A serine in an exposed loop sat at the centre of this site on the large ribosomal subunit protein uL14, offering both its hydroxyl and its backbone for hydrogen bonds. Around it lay further loops and a helix bearing an arginine.

Target sequence: MSKRGRGGASGAKFRISLGLPVGAVMNCADNTGAKNLFVIAVSGIKGRLNRLPSAGVGDMFVASVKKGKPELRKKVLQAVVVRQRKQYRRIDGSSIYFEDNAGVIVNNKGEMKGSAITGPVTKECADLWPRIASNAGSIA

Starting antibody Fv: VH: QVQLVQSGAEVKKPGASVKVSCKASGYTFTDFQIHWVRQAPGQGLEWMGYIQPGDGVTKYNEKFKGKATMTSDTSASTAYMELSSLRSDDTAVYYCARNLDLSKAMAYWGQGTTVTVSS VL: DIVMTQSPSTLSASVGDRVTITCKASQSVSSYLAWYQQKPGKAPKLLISDATTLQSGVPSRFSGSGSGTEFTLTISSLQPDDFATYFCQQQYDKPYTFGQGTKLEIK

Backbone model:
Amino acid sequence: MSKRGRGGASGAKFRISLGLPVGAVMNCADNTGAKNLFVIAVSGIKGRLNRLPSAGVGDMFVASVKKGKPELRKKVLQAVVVRQRKQYRRIDGSSIYFEDNAGVIVNNKGEMKGSAITGPVTKECADLWPRIASNAGSIA
Amino acid sequence: QVQLVQSGAEVKKPGASVKVSCKASGYTFTDFQIHWVRQAPGQGLEWMGYIQPGDGVTKYNEKFKGKATMTSDTSASTAYMELSSLRSDDTAVYYCARNLDLSKAMAYWGQGTTVTVSS
Amino acid sequence: DIVMTQSPSTLSASVGDRVTITCKASQSVSSYLAWYQQKPGKAPKLLISDATTLQSGVPSRFSGSGSGTEFTLTISSLQPDDFATYFCQQQYDKPYTFGQGTKLEIK
């Protein structure tokens, strides 16, 4: 599985520094009742021997919920990274970082499970995921 | 027991302003949007915009930009909508509503606030 | 803006009838459509979310169907409590527009 669930669109993504390896925990920025997201696997990354994949803004990953509503904590879910603390370079040459690591729960088509996002969504994420962009209050 | 309770009916003269309140209870106020919907007498429903109390972001229907100002007070779990420069065609019932957690559909509605603008 | 067009504008029916209200969008809204019931002097009540999902406490005689540009609300056996005005609303793109409403009246 190398691409997002939105279908039809080109998968070209500018390379950025990845801030969220397998095993990382980030905030859940949506209103589903999940408080955090644990990275189980990163979608579309072929593994190397003894090397765990990482996710960055705009990447879809397989998640579990460690804090939140009980019904969510028993599931393996898909999510997309919307913010990362680790600084990365943008295509215009500038660098940016955010105050937290955050993701939102999605289905395999990239449609959000929640109906609201707290805090900004990175431009990189918004460009790749139209349904996340439409739910964003701000895009930075 | 999600509940939205709006302020009472208002009668205003043209040119005045009015501020309608919507007090929320029974849920975490900062986790959801508060939408405002208008219904003129004998007319359908019209989406005016929303506020996200969690980060203060507002989105307006272009039709109501400059007319409506949406704010919130998270310490009071209350959303507000102010209508400025009132005209007779601003006479309507104004509703606040909260979306579902898994949909933008508005499941929880205030009782409505009637604003009457007459000279 | 996405225009939502309901038909019919007024529908006369008897208790026990099967009724269908149609909502058409000017462009695809995927499944992001809700149905509301409103009685005079009252706030709207959510019946259906996401085109087909029946809300808790809503009788099973109500059902929604459709996706993309065409949606229907069906009441399988009309009850006296169902005489009201019905609205669809899309939540695909802002502004989240409503249909103009369908008034369901006693025949």
């Amino acid at each position: 599985m190398s691409k997002r669930g939105r279908g039809g669109a080109s998968g070209a993504k500018f390379r950025i520094s990845l801030g969220l390896p397998v095993g990382a925990v980030m905030n859940c920025a949506d209103n589903t009742g999940a408080k955090n997201l644990f990275v189980i696997a990163v979608s579309g990354i072929k593994g190397r021997l003894n090397r765990l994949p990482s996710a960055g803004v705009g990447d879809m990953f397989v998640a579990s919920v460690k804090k939140g509503k009980p019904e969510l904590r028993k599931k393996v879910l898909q999510a997309v990274v919307v913010r990362q603390r680790k600084q990365y370079r943008r295509i215009d040459g500038s660098s940016i970082y955010f105050e937290d690591n955050a993701g939102v729960i999605v289905n395999n088509k990239g449609e959000m499970k929640g109906s609201a996002i707290t805090g900004p969504v990175t431009k990189e994420c918004a460009d790749l995921w139209p349904r996340i962009a439409s739910n964003a209050g701000s895009i930075a | 027991q999600v509940q939205l309770v709006q302020s009472g009916a208002e009668v205003k003269k043209p040119g005045a302003s009015v501020k309608v309140s919507c007090k929320a209870s029974g849920y975490t106020f900062t986790d959801f949007q508060i939408h405002w919907v208008r219904q003129a007498p004998g007319q359908g429903l019209e989406w005016m915009g929303y506020i996200q109390p969690g980060d203060g972001v507002t989105k307006y229907n272009e039709k109501f930009k400059g007319k409506a100002t949406m704010t919130s007070d998270t310490s009071a779990s209350t959303a507000y909508m102010e209508l400025s420069s009132l005209r007779s065609d601003d006479t309507a019932v104004y509703y606040c509503a909260r979306n579902l957690d898994l949909s933008k559909a508005m499941a929880y509605w205030g009782q409505g606030t009637t604003v009457t603008v007459s000279s | 803006d996405i225009v939502m067009t309901q038909s019919p504008s007024t529908l006369s029916a008897s208790v026990g009838d099967r009724v269908t209200i149609t909502c058409k969008a000017s462009q695809s809204v995927s499944s992001y459509l809700a149905w509301y019931q409103q009685k005079p002097g009252k706030a709207p009540k959510l019946l259906i979310s996401d085109a087909t999902t029946l809300q808790s406490g809503v009788p099973s005689r109500f059902s929604g169907s459709g996706s993309g540009t065409e949606f229907t609300l069906t009441i399988s056996s009309l009850q006296p409590d169902d005489f009201a005005t019905y609205f669809c609303q899309q939540q695909y793109d802002k502004p989240y527009t409503f249909g103009q409403g369908t008034k369901l009246e006693i025949k």

All structures and binding outcomes here were predicted by a model, and none was measured in an assay. Numbering is sequential along each chain; binder residues are marked VH or VL, and unmarked residues belong to the target.

At the start, CDR-H3 gathered around the serine, S115, while CDR-H2 bonded to the backbone of I117, G119 and G137, and CDR-L3 met R131 and S134. Each design was made from, and compared with, the best so far, called the template.

## Design 1: VH 33 and VL 94

With VH Q33P and VL K94R, the modelled interface improved, and this design became the template. The proline only grazed A116, where glutamine had packed, and the arginine kept lysine's hydrogen bond to the S134 backbone. VH L100 and VH S103 lost their backbone bonds to S115. These contacts did not explain the gain, and neither change could be credited alone.

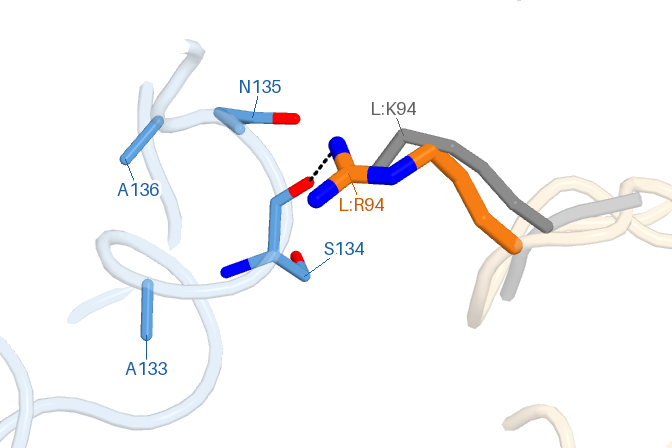
VL K94R beside A133, S134, N135 and A136, with the old side chain gray, the new one orange and target residues blue. These views use one predicted model apiece and draw its polar contacts as dashes; a bond that most other predictions lack is treated as absent in the text.

## Design 2: VH 100 and 103

VH L100Y/S103F greatly reduced predicted binding. The leucine and serine had only brushed S115, yet with aromatics in their place the model could not position the binder confidently. The rings may have disturbed the shape of CDR-H3.

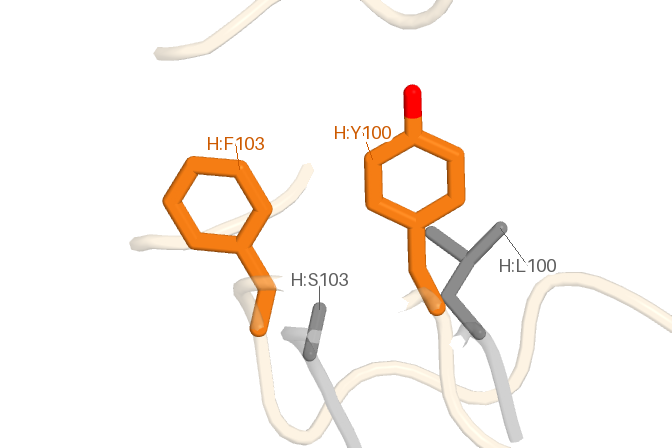
VH L100Y/S103F, with no target residue near enough to be drawn.

## Design 3: VH 101 and VL 94

The design carrying VH D101G and VL R94P was far less likely to bind, by the model. In the template, the aspartate lightly touched N31 and S115, and the arginine bonded to the S134 backbone. No reliable arrangement emerged afterwards. Glycine loosens a backbone and proline restricts it, so either could have altered a contacting loop.

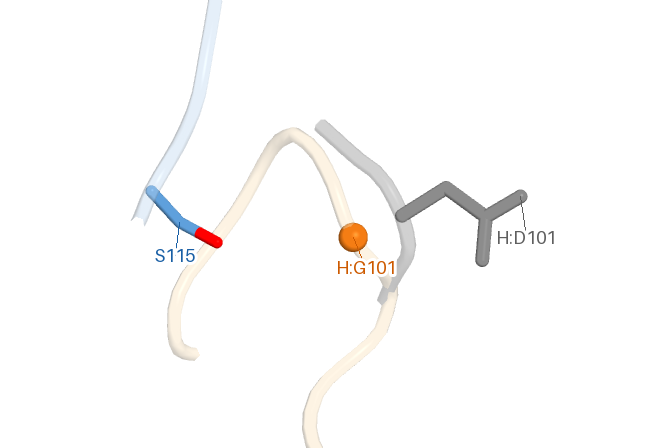
VH D101G beside S115.

## Design 4: VH 100 and 103

VH L100I/S103T underperformed badly in silico. Light contacts with S115 again gave way to an uncertain placement. Both new side chains branch close to the backbone, which limits its conformations. Together with design 2, this suggested that at least one of these positions mattered for loop shape despite having little contact.

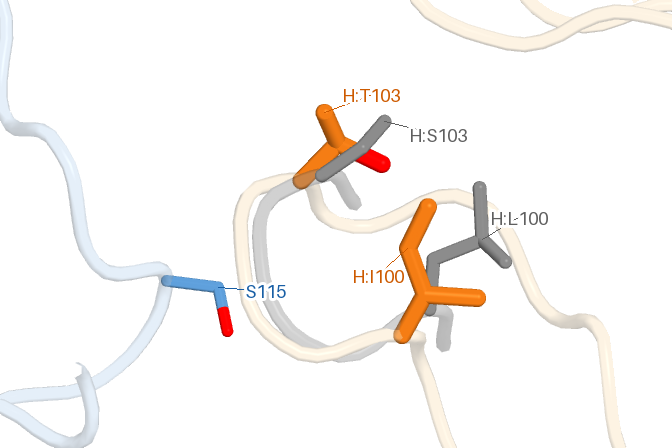
VH L100I/S103T beside S115.

## Design 5: VH 50 and 101

VH Y50F/D101Q improved predicted binding and was carried forward. The phenylalanine gave up tyrosine's faint contact with A136. Where aspartate had merely grazed the target, glutamine hydrogen-bonded to K69 and the backbone of N31 and T32, packed against T32, and held S115 through its own backbone. Backbone bonds also formed from VH L100 to S115 and from VL Y92 to S134.

An amide can donate hydrogen bonds as well as accept them, which plausibly suited this exposed backbone better than a carboxylate, although the glutamine was never tested alone.

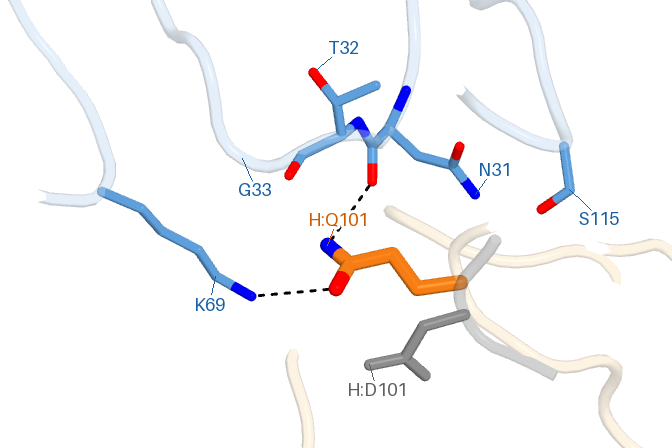
VH D101Q among N31, T32, G33, K69 and S115.

## Design 6: VH 33 and VL 92

Together, VH P33E and VL Y92N were predicted to be very harmful. The proline had by now settled against A116, while the tyrosine lay against R131 and bonded through its backbone to R131 and S134. The new design could not be placed with confidence, perhaps because polar side chains had replaced both packing surfaces.

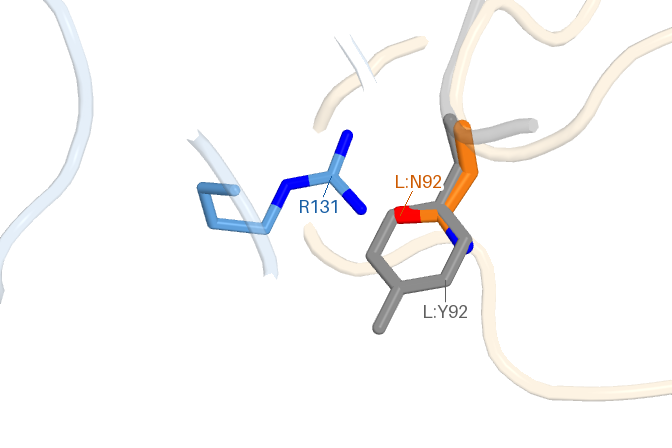
VL Y92N near R131, with the variant laid onto the template's pose.

## Design 7: VH 55 and VL 93

After VH D55Q and VL D93S, the modelled interface deteriorated sharply. The glutamine lost aspartate's bond to the G119 backbone, and the serine kept neither the salt bridge to R131 nor the bond to S134. Bonds from VH Q52 to I117, VL Y32 to E111 and VL Y92 to S134 also vanished. One or both carboxylates probably helped seat the binder.

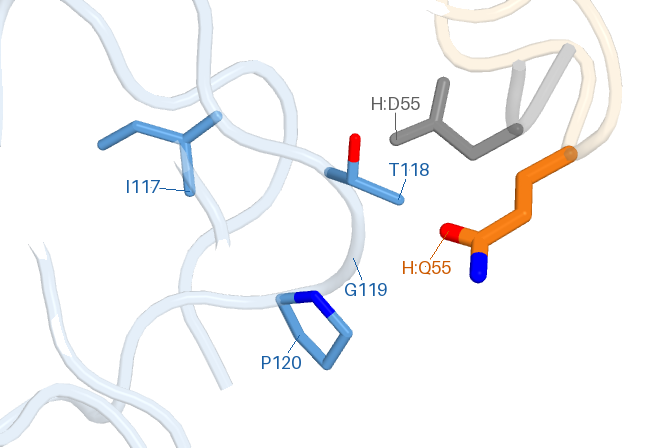
VH D55Q beside I117, T118, G119 and P120.

## Design 8: VL 91 and 92

Predicted binding was much reduced by VL Q91N/Y92T. The asparagine lost glutamine's slight touch on R131. The threonine hydrogen-bonded to R131 but lacked tyrosine's packing and its backbone bond to S134. Meanwhile, VH K104 lost its bond to S115 and sat near the like-charged R131. An added hydrogen bond apparently could not offset these costs.

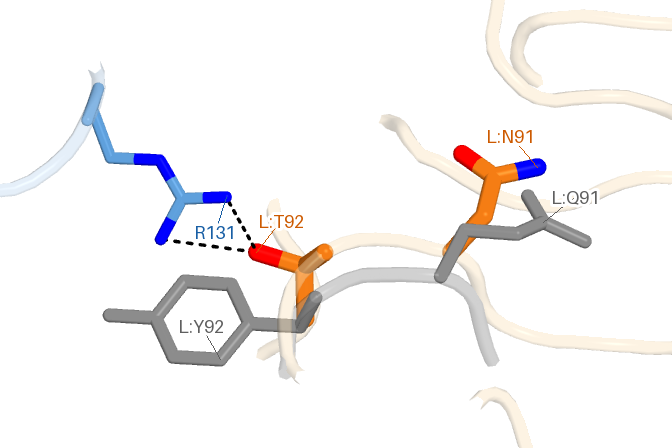
VL Q91N/Y92T beside R131.

## Design 9: VH 57 and VL 94

VH V57Q with VL R94W underperformed the template in silico. The glutamine extended valine's packing on G137 to S138 and bonded to the backbone of both. However, tryptophan only skimmed S134, the VL D93 salt bridge to R131 broke, and bonds from VH K59 to G137 and VL Y92 to S134 disappeared. The losses seemed to outweigh the local gain.

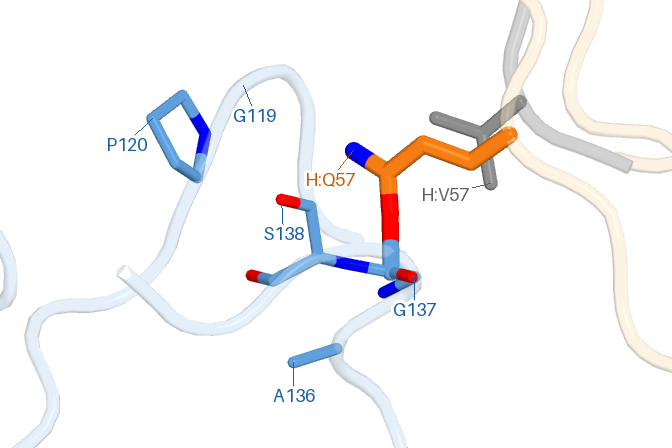
VH V57Q among G119, P120, A136, G137 and S138.

## Design 10: VH 102

VH L102F was predicted to be helpful and joined the template. Phenylalanine rested against T32 and K113, as leucine had. VL R94 gained a bond to the A136 backbone, while VH Q101 stopped packing against T32. As a lone change, this one could be credited; its broad ring may have better covered the threonine methyl and the lysine's hydrocarbon stem.

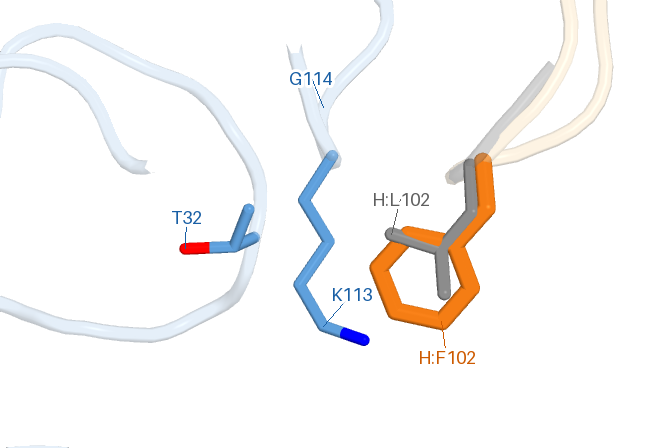
VH L102F beside T32, K113 and G114.

## Design 11: VH 55 and 101

VH D55L/Q101R made the antibody far less likely to bind, by the model, which found no dependable placement. Leucine's side chain could not reproduce aspartate's bond to G119. Arginine replaced the amide that had bonded to N31 and T32, and may have been too long or been repelled by K69.

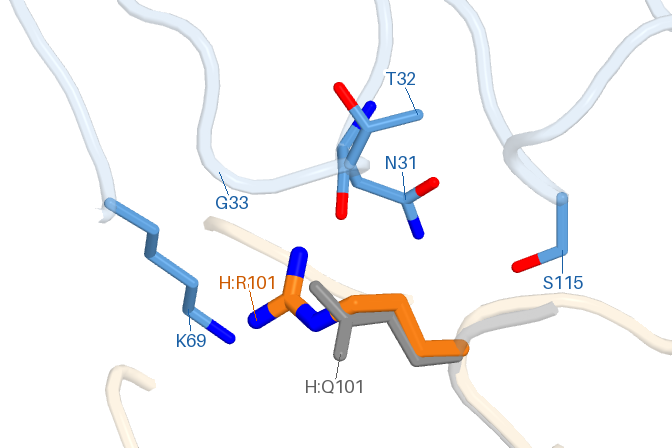
VH Q101R near N31, T32, K69 and S115, with the variant laid onto the template's pose.

## Design 12: VH 101 and 102

With VH Q101H/F102T, the modelled interface deteriorated greatly. Histidine kept the bonds to N31 and S115 and reached K69, but missed the T32 backbone. Threonine only brushed K113 and S115, giving up the ring's packing. VL bonds to E111 and S134 also disappeared. The loss of contact around T32 was a plausible cause.

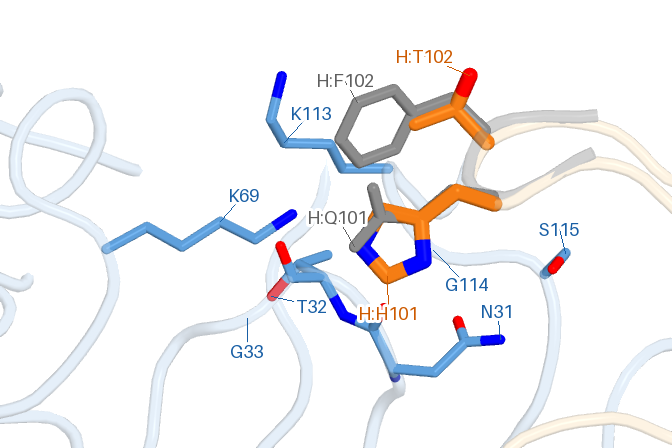
VH Q101H/F102T among N31, T32, K69, K113 and S115.

## Design 13: VH 54 and 102

VH G54A/F102Y left predicted binding essentially unchanged, so the template stayed. Alanine packed against T118, which glycine had scarcely reached. Tyrosine preserved the ring's packing and added a bond to the T32 backbone, and VH K104 bonded to N135. The extra contacts brought no clear benefit.

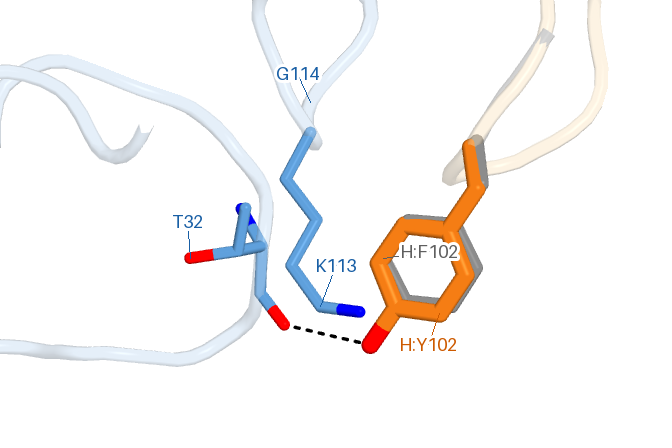
VH F102Y beside T32, K113 and G114.

## Design 14: VH 104 and VL 94

The pairing of VH K104N and VL R94H was predicted to be strongly harmful. Asparagine bonded to N135 instead of the S115 backbone, and histidine lost arginine's bonds to the S134 and A136 backbone. VL D93 also released R131 and S134, and VH K59 lost its bond to G137. The shorter side chains probably lacked the reach of lysine and arginine.

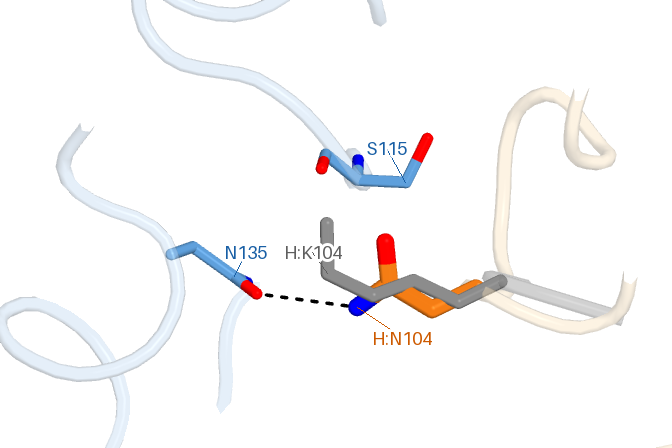
VH K104N with S115 and N135.

## Design 15: VH 31 and 54

VH D31H/G54K reduced predicted binding. Histidine retained aspartate's backbone bond to N31, and lysine packed against T118, where glycine had made little contact. Nothing in these contacts accounted for the decline.

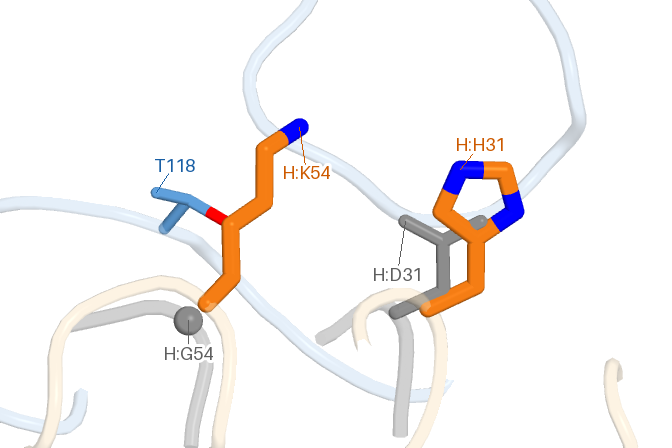
VH D31H/G54K with T118.

## Design 16: VH 31 and 54

VH D31L/G54K underperformed in silico. The backbone bond to N31 survived and lysine again met T118, while VH P33 gained packing against A116 and VH K104 bonded to N135. Like design 15, this one removed an acid and added a base, which may have been unfavorable near a positively charged target. The two effects could not be separated.

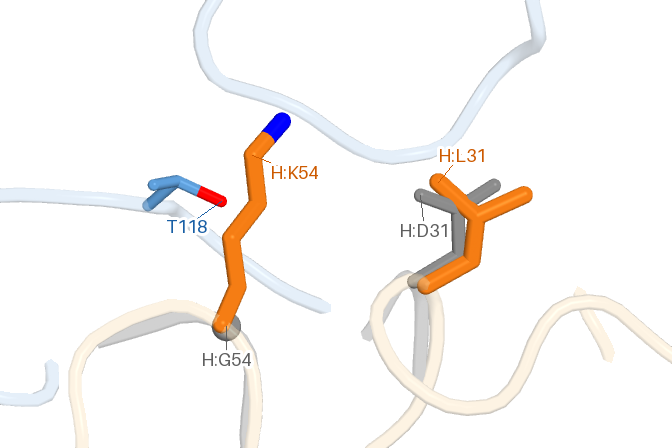
VH D31L/G54K with T118.

## The final design

Design 10 was the best overall and far outperformed the start in silico, with a confidently modelled interface. It carried VH Q33P/Y50F/D101Q/L102F and VL K94R.

Final sequence: VH: QVQLVQSGAEVKKPGASVKVSCKASGYTFTDFPIHWVRQAPGQGLEWMGFIQPGDGVTKYNEKFKGKATMTSDTSASTAYMELSSLRSDDTAVYYCARNLQFSKAMAYWGQGTTVTVSS VL: DIVMTQSPSTLSASVGDRVTITCKASQSVSSYLAWYQQKPGKAPKLLISDATTLQSGVPSRFSGSGSGTEFTLTISSLQPDDFATYFCQQQYDRPYTFGQGTKLEIK

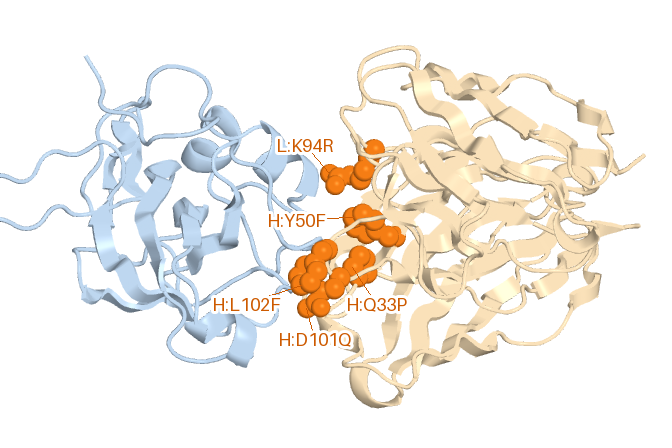
The final complex, with the target pale blue, the binder pale orange and side chains that differ from the start as orange spheres.

## What the target wanted

The predictions favored a binder that hydrogen-bonded to exposed target backbone. In CDR-H3, that meant glutamine at VH 101 for N31 and T32, with VH N99, VH L100 and VH K104 helping to hold S115, and an aromatic ring at VH 102 against T32 and K113. In CDR-H2, VH Q52, VH D55 and VH K59 bonded to I117, G119 and G137. At the helix, the favored set was a ring at VL 92 and an acid at VL 93 for R131, plus a long, basic donor at VL 94 for the S134 and A136 backbone.

The evidence on what to avoid came from paired changes, so blame remained uncertain. The predictions disfavored aromatic or beta-branched pairs at VH 100 and VH 103, small polar replacements for the packing rings, removal of the aspartates at VH 55 and VL 93, loss of the long donors at VH 104 and VL 94, and a more positive charge across VH 31 and VH 54.